# Nanobody replacements against the MntA antitoxin of Sellimonas

The target was the MntA family adenylyltransferase antitoxin of a type VII toxin-antitoxin system from Sellimonas; the chain used may be one domain of it. In such systems the antitoxin neutralizes its partner toxin by modifying it chemically. The binder was a nanobody, a single antibody domain that usually grips its target through three loops, CDR1 to CDR3. Everything said here about structure and binding was computed, and none of it was measured.

Target sequence: MCYTIDEIREKIEDTAQKYQIQQIILFGSYAKGTATEESDIDFVVHYGENCRGLKCIEFQLGLEDVLGKEVDVVNIKQVPHYLTRDILKEGLILYDVDRTRDEIDRRNHQVLQRYTEVTRAV

Starting nanobody: QVQLVESGGGLVQAGGSLRLSCAASGSLLSLRFIGWYRQAPGKQRDFLAVIWSDDSTEYADSVKGRFTISRDNAKNTAYLQMNSLKVEDTAVYYCAAQRRDISLRFYWGQGTQVTVSS

The predicted pose of the binder on its target:
Amino acid sequence: MCYTIDEIREKIEDTAQKYQIQQIILFGSYAKGTATEESDIDFVVHYGENCRGLKCIEFQLGLEDVLGKEVDVVNIKQVPHYLTRDILKEGLILYDVDRTRDEIDRRNHQVLQRYTEVTRAV
Amino acid sequence: QVQLVESGGGLVQAGGSLRLSCAASGSLLSLRFIGWYRQAPGKQRDFLAVIWSDDSTEYADSVKGRFTISRDNAKNTAYLQMNSLKVEDTAVYYCAAQRRDISLRFYWGQGTQVTVSS
């Protein structure tokens, strides 16, 4: 079956801390609640200062290991500037070293309310 | 899409050598990196070596000095030269790559078996 948003958040937290990731945003079908068992889990990631090298590879493989699924990762620094606003409007923040849990929850609640007519889950 | 096909695996005695090849379906210059990994039954995948688009290389400590990664851009093929093989090196060996793309998806070959006998 498909992971819930909370399950994804819980499974990735230790990996994000281990590799000193700045931010992970859930995007695509899992964020919208339209995912199937065949859907990849889509992330936009702010790696921080060390986005090249073995740590980046190990981080991404670590995500696949804990989720048991293929993931599609986009480096936020490679996203065209005008698309960054869309990511912030539509994505769900799962991990962010610069925000409190309350700030994350409030922001995610606003995104989830926009999906209410289609995807609001229990 | 990138297709990767490994070859060169087989049975070898401890202390011996093998050279693995990873043939890519397109230009290696379109790749961010090519790397080699292995997996023994019931174990997690282990990183072994990576060659980046600028030809720099990195190795896992467990294989440093014994394994050498290289590539031939004209043949669109990467290589893993494995020397001084040990029984512990027995595994299925995979190559993997990422494209020079906004998406950092891994592309994996299907693997080649290496068996080291004592």
């Amino acid at each position: 079956m498909c992971y819930t948003i909370d399950e994804i958040r819980e499974k990735i937290e230790d990996t994000a801390q281990k590799y000193q990731i700045q931010q992970i945003i859930l995007f695509g079908s899992y964020a919208k609640g339209t995912a199937t068992e065949e859907s990849d889990i889509d992330f936009v990631v702010h790696y921080g200062e060390n986005c090249r090298g073995l740590k980046c590879i190990e981080f991404q493989l670590g995500l696949e290991d804990v989720l048991g699924k293929e993931v599609d990762v986009v480096n936020i620094k490679q996203v065209p500037h005008y698309l960054t606003r869309d990511i912030l409007k539509e994505g769900l923040i799962l991990y962010d070293v610069d925000r409190t849990r309350d700030e994350i929850d409030r922001r995610n609640h606003q995104v989830l309310q926009r999906y209410t007519e289609v995807t609001r889950a229990v | 899409q990138v297709q990767l096909v490994e070859s060169g695996g087989g049975l070898v005695q401890a202390g011996g050598s093998l050279r693995l090849s990873c043939a890519a379906s397109g230009s290696l210059l379109s790749l961010r990196f090519i790397g080699w990994y292995r997996q023994a039954p019931g174990k997690q995948r282990d990183f072994l070596a990576v060659i980046w688009s600028d030809d720099s290389t990195e190795y896992a400590d467990s294989v440093k000095g014994r394994f050498t990664i290289s590539r031939d851009n004209a043949k669109n093929t990467a290589y893993l030269q494995m020397n001084s093989l040990k029984v512990e090196d027995t595994a299925v060996y995979y190559c993997a790559a990422q494209r020079r793309d906004i998406s950092l998806r891994f592309y994996w070959g299907q693997g080649t078996q290496v068996t080291v006998s004592s």

Residues were numbered sequentially along each chain, not by an antibody scheme. The site considered on the target combined a helical face (Leu54, Ile57, Glu58, Gln60, Leu61, Glu64, Asp65), a strand (Val71 to Asn75) and nearby residues including Asp40, Tyr47, Gly53, Gln78, Pro80 and Tyr82. It therefore offered greasy patches bordered by acidic and polar groups. The starting nanobody had no reliable modelled placement on the target, so its contacts could not be stated. It served as the first template, and each candidate was compared with the template of the moment.

1. The first candidate carried p.Leu104Phe, in CDR3 of the binder. This replacement exchanged a branched aliphatic side chain for a flat aromatic one. What Leu104 touched was unknown, since the template had no dependable pose. The calculation disfavored the change, and the template stayed as it was. Phe104 had no dependable pose either, so the contacts offered no explanation.

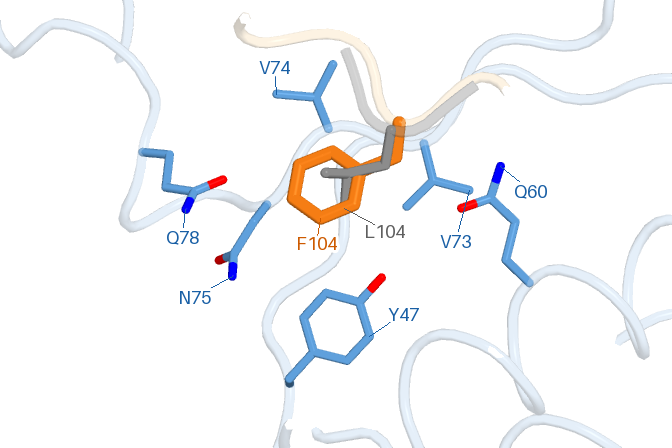
In this close-up of p.Leu104Phe, the old side chain is gray, the new one orange, and target residues including Gln60, Val73 and Gln78 are blue. These views use one predicted model apiece and draw its polar contacts as dashes; the text counts only contacts that most of the models share.

2. This candidate combined p.Ser103Thr + p.Arg105Asn + p.Phe106Gly, all in the binder's CDR3. Together they added a methyl group at 103, removed a positive charge at 105 and removed an aromatic ring at 106. The old contacts were again unknown. The candidate was predicted to bind more weakly than the template, which was kept. With no trustworthy pose before or after, the loss could not be assigned to any one of the three.

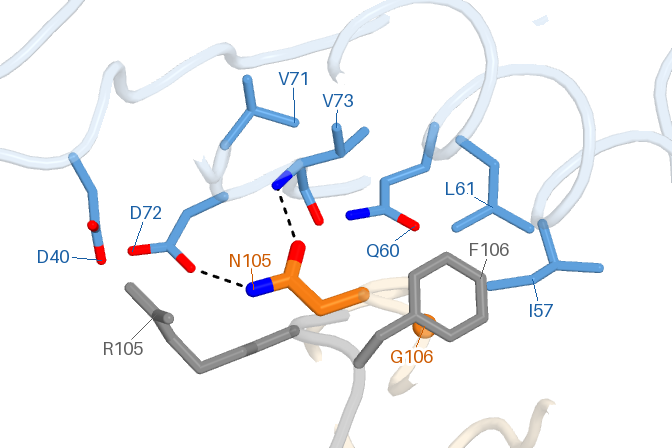
Close-up of p.Arg105Asn and p.Phe106Gly, with target residues including Asp40, Ile57, Leu61 and Asp72.

3. Next came p.Glu58Arg, in the binder's CDR2, which turned a negative side chain into a longer, positive one. The contacts of Glu58 were not yet known. Predicted affinity decreased, and the template was retained. The target site is rich in acidic residues, so an added positive charge might have seemed welcome. The model gave no reliable contacts to show why it was not.

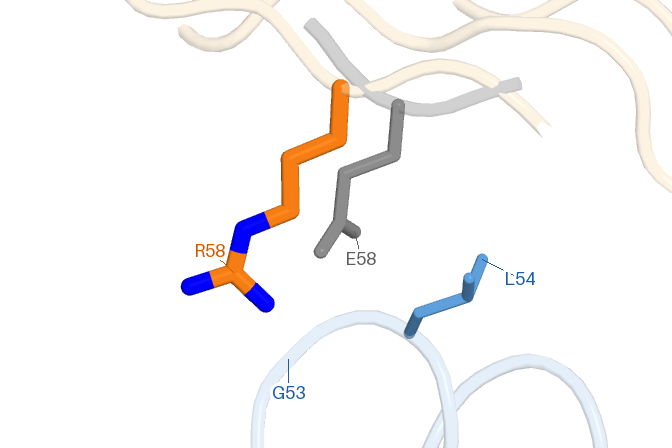
Close-up of p.Glu58Arg, with target residues Gly53 and Leu54.

4. The replacement p.Gln98Asn lay at the start of the binder's CDR3. It kept the amide group but shortened the side chain by one carbon, and the role of Gln98 in the template was still undefined. The modelled interface deteriorated, so Gln98 remained. The shorter reach may have been the problem, though no dependable contacts were available to test that idea.

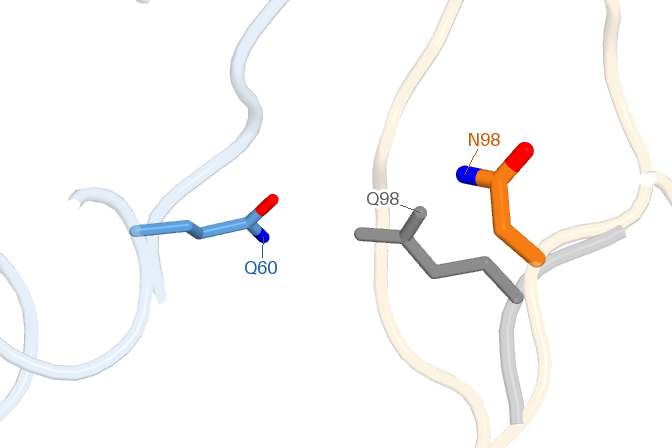
Close-up of p.Gln98Asn, with target residue Gln60.

5. Position 103 of CDR3 was then changed alone, with p.Ser103Tyr putting a large aromatic side chain in place of a small polar one. Ser103 had no defined contact in the template. The replacement was predicted to improve binding by a large margin, and this candidate became the template. It also brought a dependable pose, in which the binder's Tyr103 lay against the target's Val74. The likely reason is that tyrosine offered nonpolar surface that serine lacks.

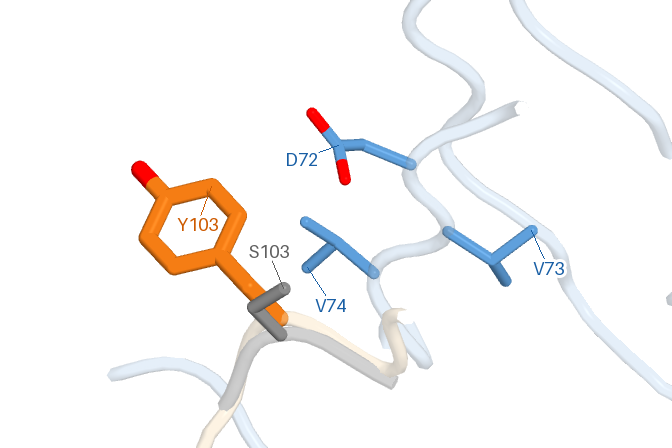
Close-up of p.Ser103Tyr, with target residues Asp72, Val73 and Val74.

6. With a pose in hand, the role of the binder's Leu104 could be described. Its backbone hydrogen-bonded to the target's Gln60 and to the backbone of Val73, while its side chain rested on Val73. The candidate p.Leu104Met put a straighter, more flexible side chain there. It was disfavored by the calculation, and Leu104 stayed in the template. Met104 kept all of the contacts listed for Leu104, so they do not explain the loss.

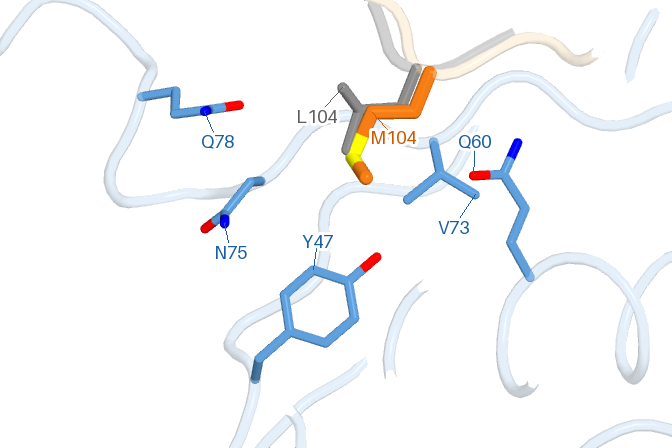
Close-up of p.Leu104Met, with target residues including Gln60, Val73 and Gln78.

7. In CDR2, the binder's Trp52 covered the target's Gly53 and Ile57. The replacement p.Trp52Val put a much smaller aliphatic side chain in its place. Predicted affinity decreased sharply, and the template did not change. The dependable pose disappeared as well, so Val52 had no contacts to report. The likely cause is the loss of tryptophan's broad aromatic surface.

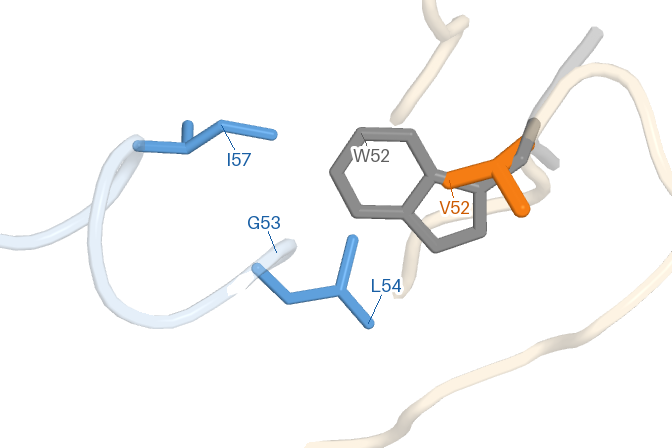
Close-up of p.Trp52Val, with target residues Gly53, Leu54 and Ile57.

8. The candidate p.Leu104Tyr returned to CDR3, where Leu104 still made its backbone hydrogen bonds to the target's Gln60 and Val73 and leaned on Val73. The new side chain was aromatic and carried a hydroxyl group. This candidate was predicted to bind more tightly and became the template. Tyr104 preserved the earlier contacts, reached Asn75 and formed a hydrogen bond with Gln78. A larger side chain that could also hydrogen-bond probably suited this partly polar strip better than leucine.

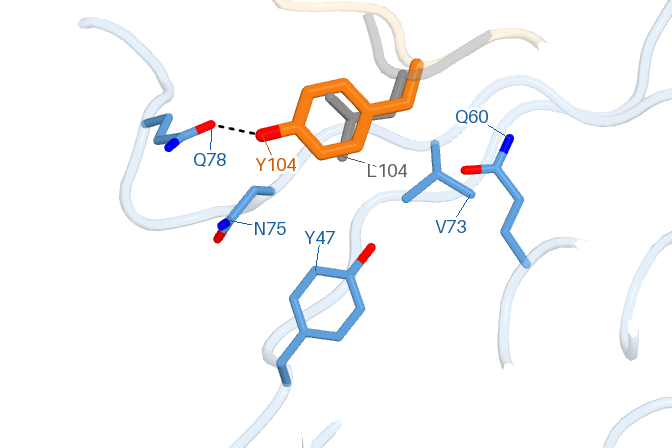
Close-up of p.Leu104Tyr, with target residues including Val73, Asn75 and Gln78.

9. The replacement p.Tyr103Val revisited the neighboring CDR3 position, where the binder's Tyr103 lay against the target's Val74. It exchanged the aromatic side chain for a compact aliphatic one. The modelled interface improved, and Val103 entered the template. Val103 now sat against Asp72, while the binder's Arg105 lost a salt bridge with the target's Glu70. These contacts do not account for the gain.

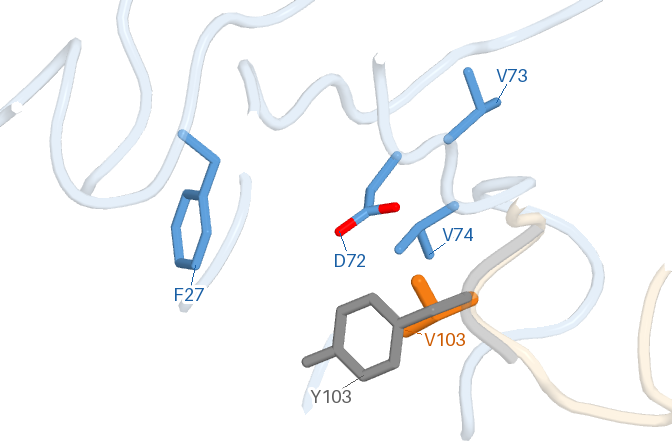
Close-up of p.Tyr103Val, with target residues including Asp72, Val73 and Val74.

10. This candidate joined p.Ile102Leu + p.Tyr104Phe + p.Phe106Pro, all in CDR3. In the template, the binder's Ile102 only grazed the target's Val73, Val74, Asn75 and Gln78. Tyr104 held Gln60, Val73, Asn75 and Gln78, and Phe106 lay against Ile57, Gln60 and Leu61. The set was predicted to impair binding severely, and the template was kept. No dependable pose remained. Proline's lack of an aromatic ring may have contributed, but the replacements were not separated.

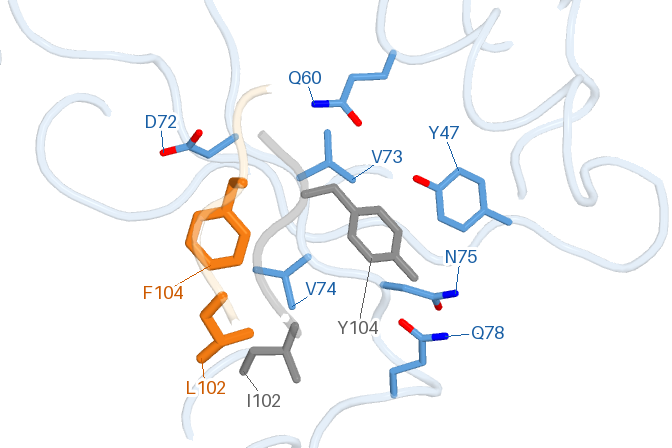
Close-up of p.Tyr104Phe and p.Ile102Leu laid onto the earlier design's pose, with target residues including Gln60, Val73 and Gln78.

11. Here p.Val50Pro + p.Ser53Gly in CDR2 were combined with p.Ile102Val in CDR3. Neither Val50 nor Ser53 had a steady contact with the target, and Ile102 made only the faint ones described above. Predicted affinity increased, and all three replacements entered the template. Pro50 now touched the target's Ile57, and Val102 touched Pro80, while Gly53 still had no steady contact. In the binder's framework, Arg45 gained contact with Leu61 and a salt bridge with Glu64, and Phe47 met Ile57; Tyr37 lost Leu61. The added charge pairing and nonpolar contact fit the gain, but credit could not be divided among the three.

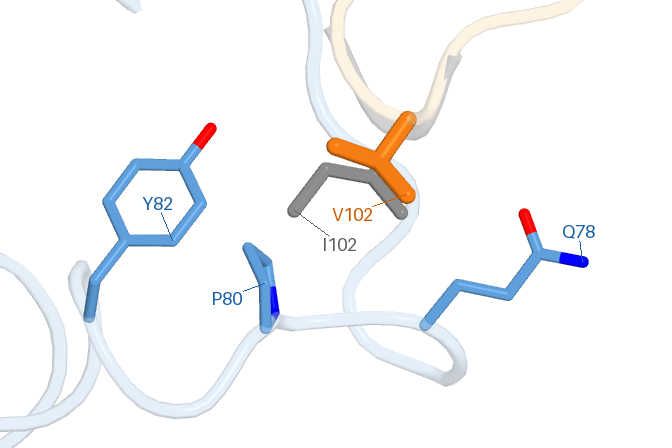
Close-up of p.Ile102Val, with target residues Gln78, Pro80 and Tyr82.

12. The next candidate carried p.Val102Ile + p.Val103Ser + p.Tyr104Glu in CDR3. In the template, the binder's Val102 touched the target's Pro80 and Val103 touched Asp72. Tyr104 kept its backbone hydrogen bonds to Gln60 and Val73, its contact with Val73 and its hydrogen bond to Gln78. The combination was disfavored by the calculation, leaving the template unchanged. Ile102 moved to Val74, Gln78 and Val79, Ser103 hydrogen-bonded to Asp72, and Glu104 engaged Tyr47 and Gln60 while keeping the backbone bond to Val73. Arg105 exchanged its salt bridge with Asp72 for one with Glu70, and Phe106 lost Glu64. The loss of nonpolar surface at 103 and 104 may have mattered, but the replacements' effects could not be separated.

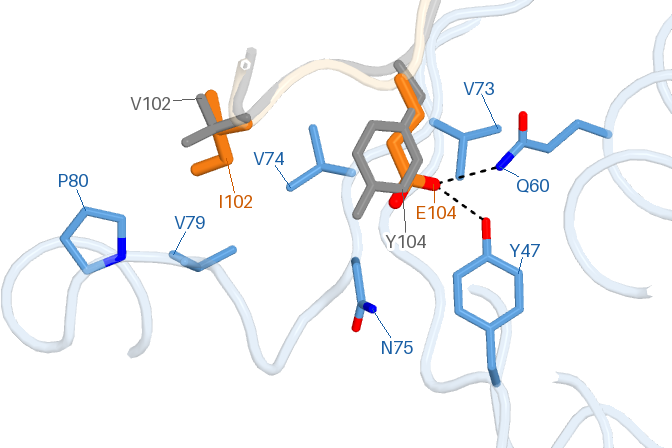
Close-up of p.Tyr104Glu and p.Val102Ile, with target residues including Tyr47, Gln60, Val73 and Pro80.

13. The candidate p.Tyr59Met changed a residue at the edge of the binder's CDR2. Tyr59 made only slight contact with the target's Leu54, and the replacement exchanged its aromatic ring for a flexible, nonpolar chain. Predicted binding was essentially unchanged, and the template kept Tyr59. Met59 brushed Leu54 just as lightly. A side chain so little involved probably had little influence.

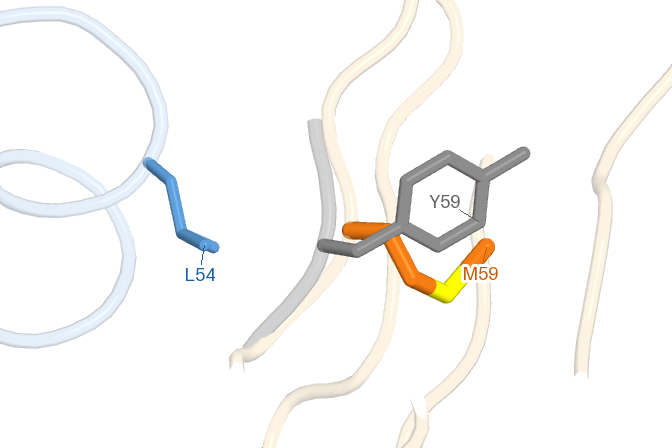
Close-up of p.Tyr59Met, with target residue Leu54.

14. Trp52 was tested again with p.Trp52Ile, which put a branched aliphatic side chain where the binder's tryptophan covered the target's Gly53 and Ile57. The candidate was predicted to bind far more weakly, and Trp52 stayed. Ile52 shifted to Leu54. Elsewhere in the binder, Arg45 lost Leu61 and its salt bridge with Glu64, and Phe47 lost Ile57, although Tyr37 regained Leu61. Isoleucine probably could not replace the broad aromatic surface of tryptophan.

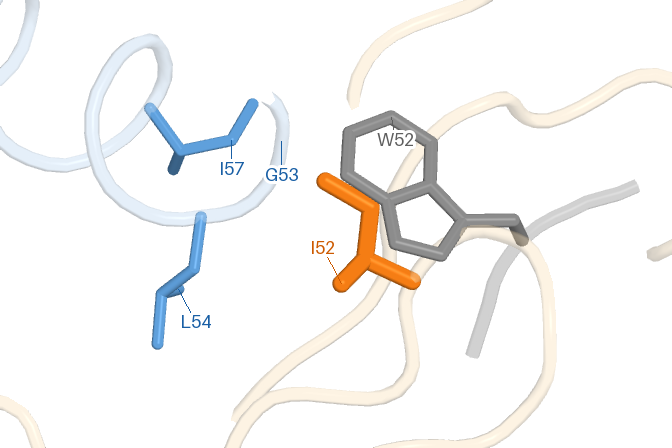
Close-up of p.Trp52Ile, with target residues Gly53, Leu54 and Ile57.

15. The replacement p.Arg105Asn now stood alone. In CDR3 of the template, the binder's Arg105 formed salt bridges with the target's Asp40 and Asp72. Asparagine is shorter and uncharged. The modelled interface deteriorated, and Arg105 was retained. Asn105 kept only a hydrogen bond to Asp72. The loss of charge pairing with the two acids is the likely reason.

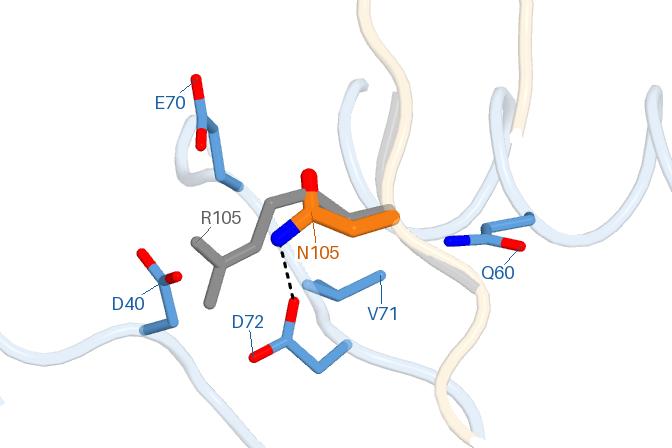
Close-up of p.Arg105Asn, with target residues including Asp40, Glu70 and Asp72.

16. The candidate p.Glu58Val concerned CDR2, where the binder's Glu58 lay against the target's Gly53 and Leu54 and its side chain hydrogen-bonded to the backbone of Leu54. Valine is smaller and nonpolar. The replacement was predicted to impair binding, so the template kept Glu58. Val58 still touched Leu54, but the hydrogen bond was gone, and Val102 lost Pro80. Valine's side chain cannot form such a bond, which probably explains at least part of the loss.

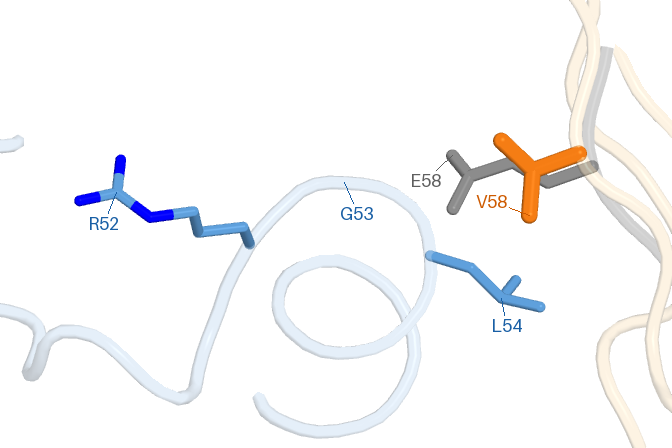
Close-up of p.Glu58Val, with target residues Gly53 and Leu54.

The best design overall was the template set by candidate 11. It differed from the starting nanobody by p.Val50Pro + p.Ser53Gly + p.Ile102Val + p.Ser103Val + p.Leu104Tyr, and its predicted binding was far better.

Final nanobody: QVQLVESGGGLVQAGGSLRLSCAASGSLLSLRFIGWYRQAPGKQRDFLAPIWGDDSTEYADSVKGRFTISRDNAKNTAYLQMNSLKVEDTAVYYCAAQRRDVVYRFYWGQGTQVTVSS

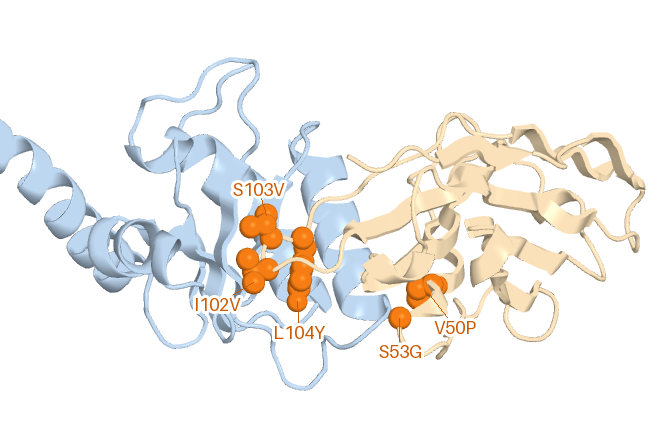
The whole final complex, with the target in pale blue, the binder in pale orange, and the side chains that differ from the start as orange spheres.

**What this target wants from a binder**

The predictions favored a binder that covered the target's greasy helical face and paired charge with its acidic edge. Trp52 was central to the first task: it lay over Gly53 and Ile57, and both smaller aliphatic replacements were heavily disfavored. Phe106 joined it against Ile57, Gln60, Leu61 and Glu64. Glycine and proline at 106 appeared only in losing combinations, so the case for an aromatic there was suggestive. Phe33, Phe47 and Trp108 added nonpolar contact but were never varied.

For charge, the predictions favored arginine at 105, facing Asp40 and Asp72, over asparagine. Arg45 met Glu64 and Asp65 but was not tested. Glu58 was preferred to arginine and valine, and its hydrogen bond to the backbone of Leu54 was the probable asset. At 98, glutamine was preferred to asparagine, and in the final model it hydrogen-bonded to Gln60.

Along the strand, position 104 favored tyrosine over leucine, with a hydrogen bond to Gln78. Methionine and phenylalanine each lost to leucine in earlier templates. At 103, valine was preferred to tyrosine, and tyrosine to serine, so nonpolar character seemed useful there and bulk unnecessary. Pro50, Gly53 and Val102 were favored only as a set, and their separate value remained open. Position 59 appeared tolerant. The predictions advised against shrinking Trp52, removing the charge of Arg105 or giving up the hydrogen bond of Glu58.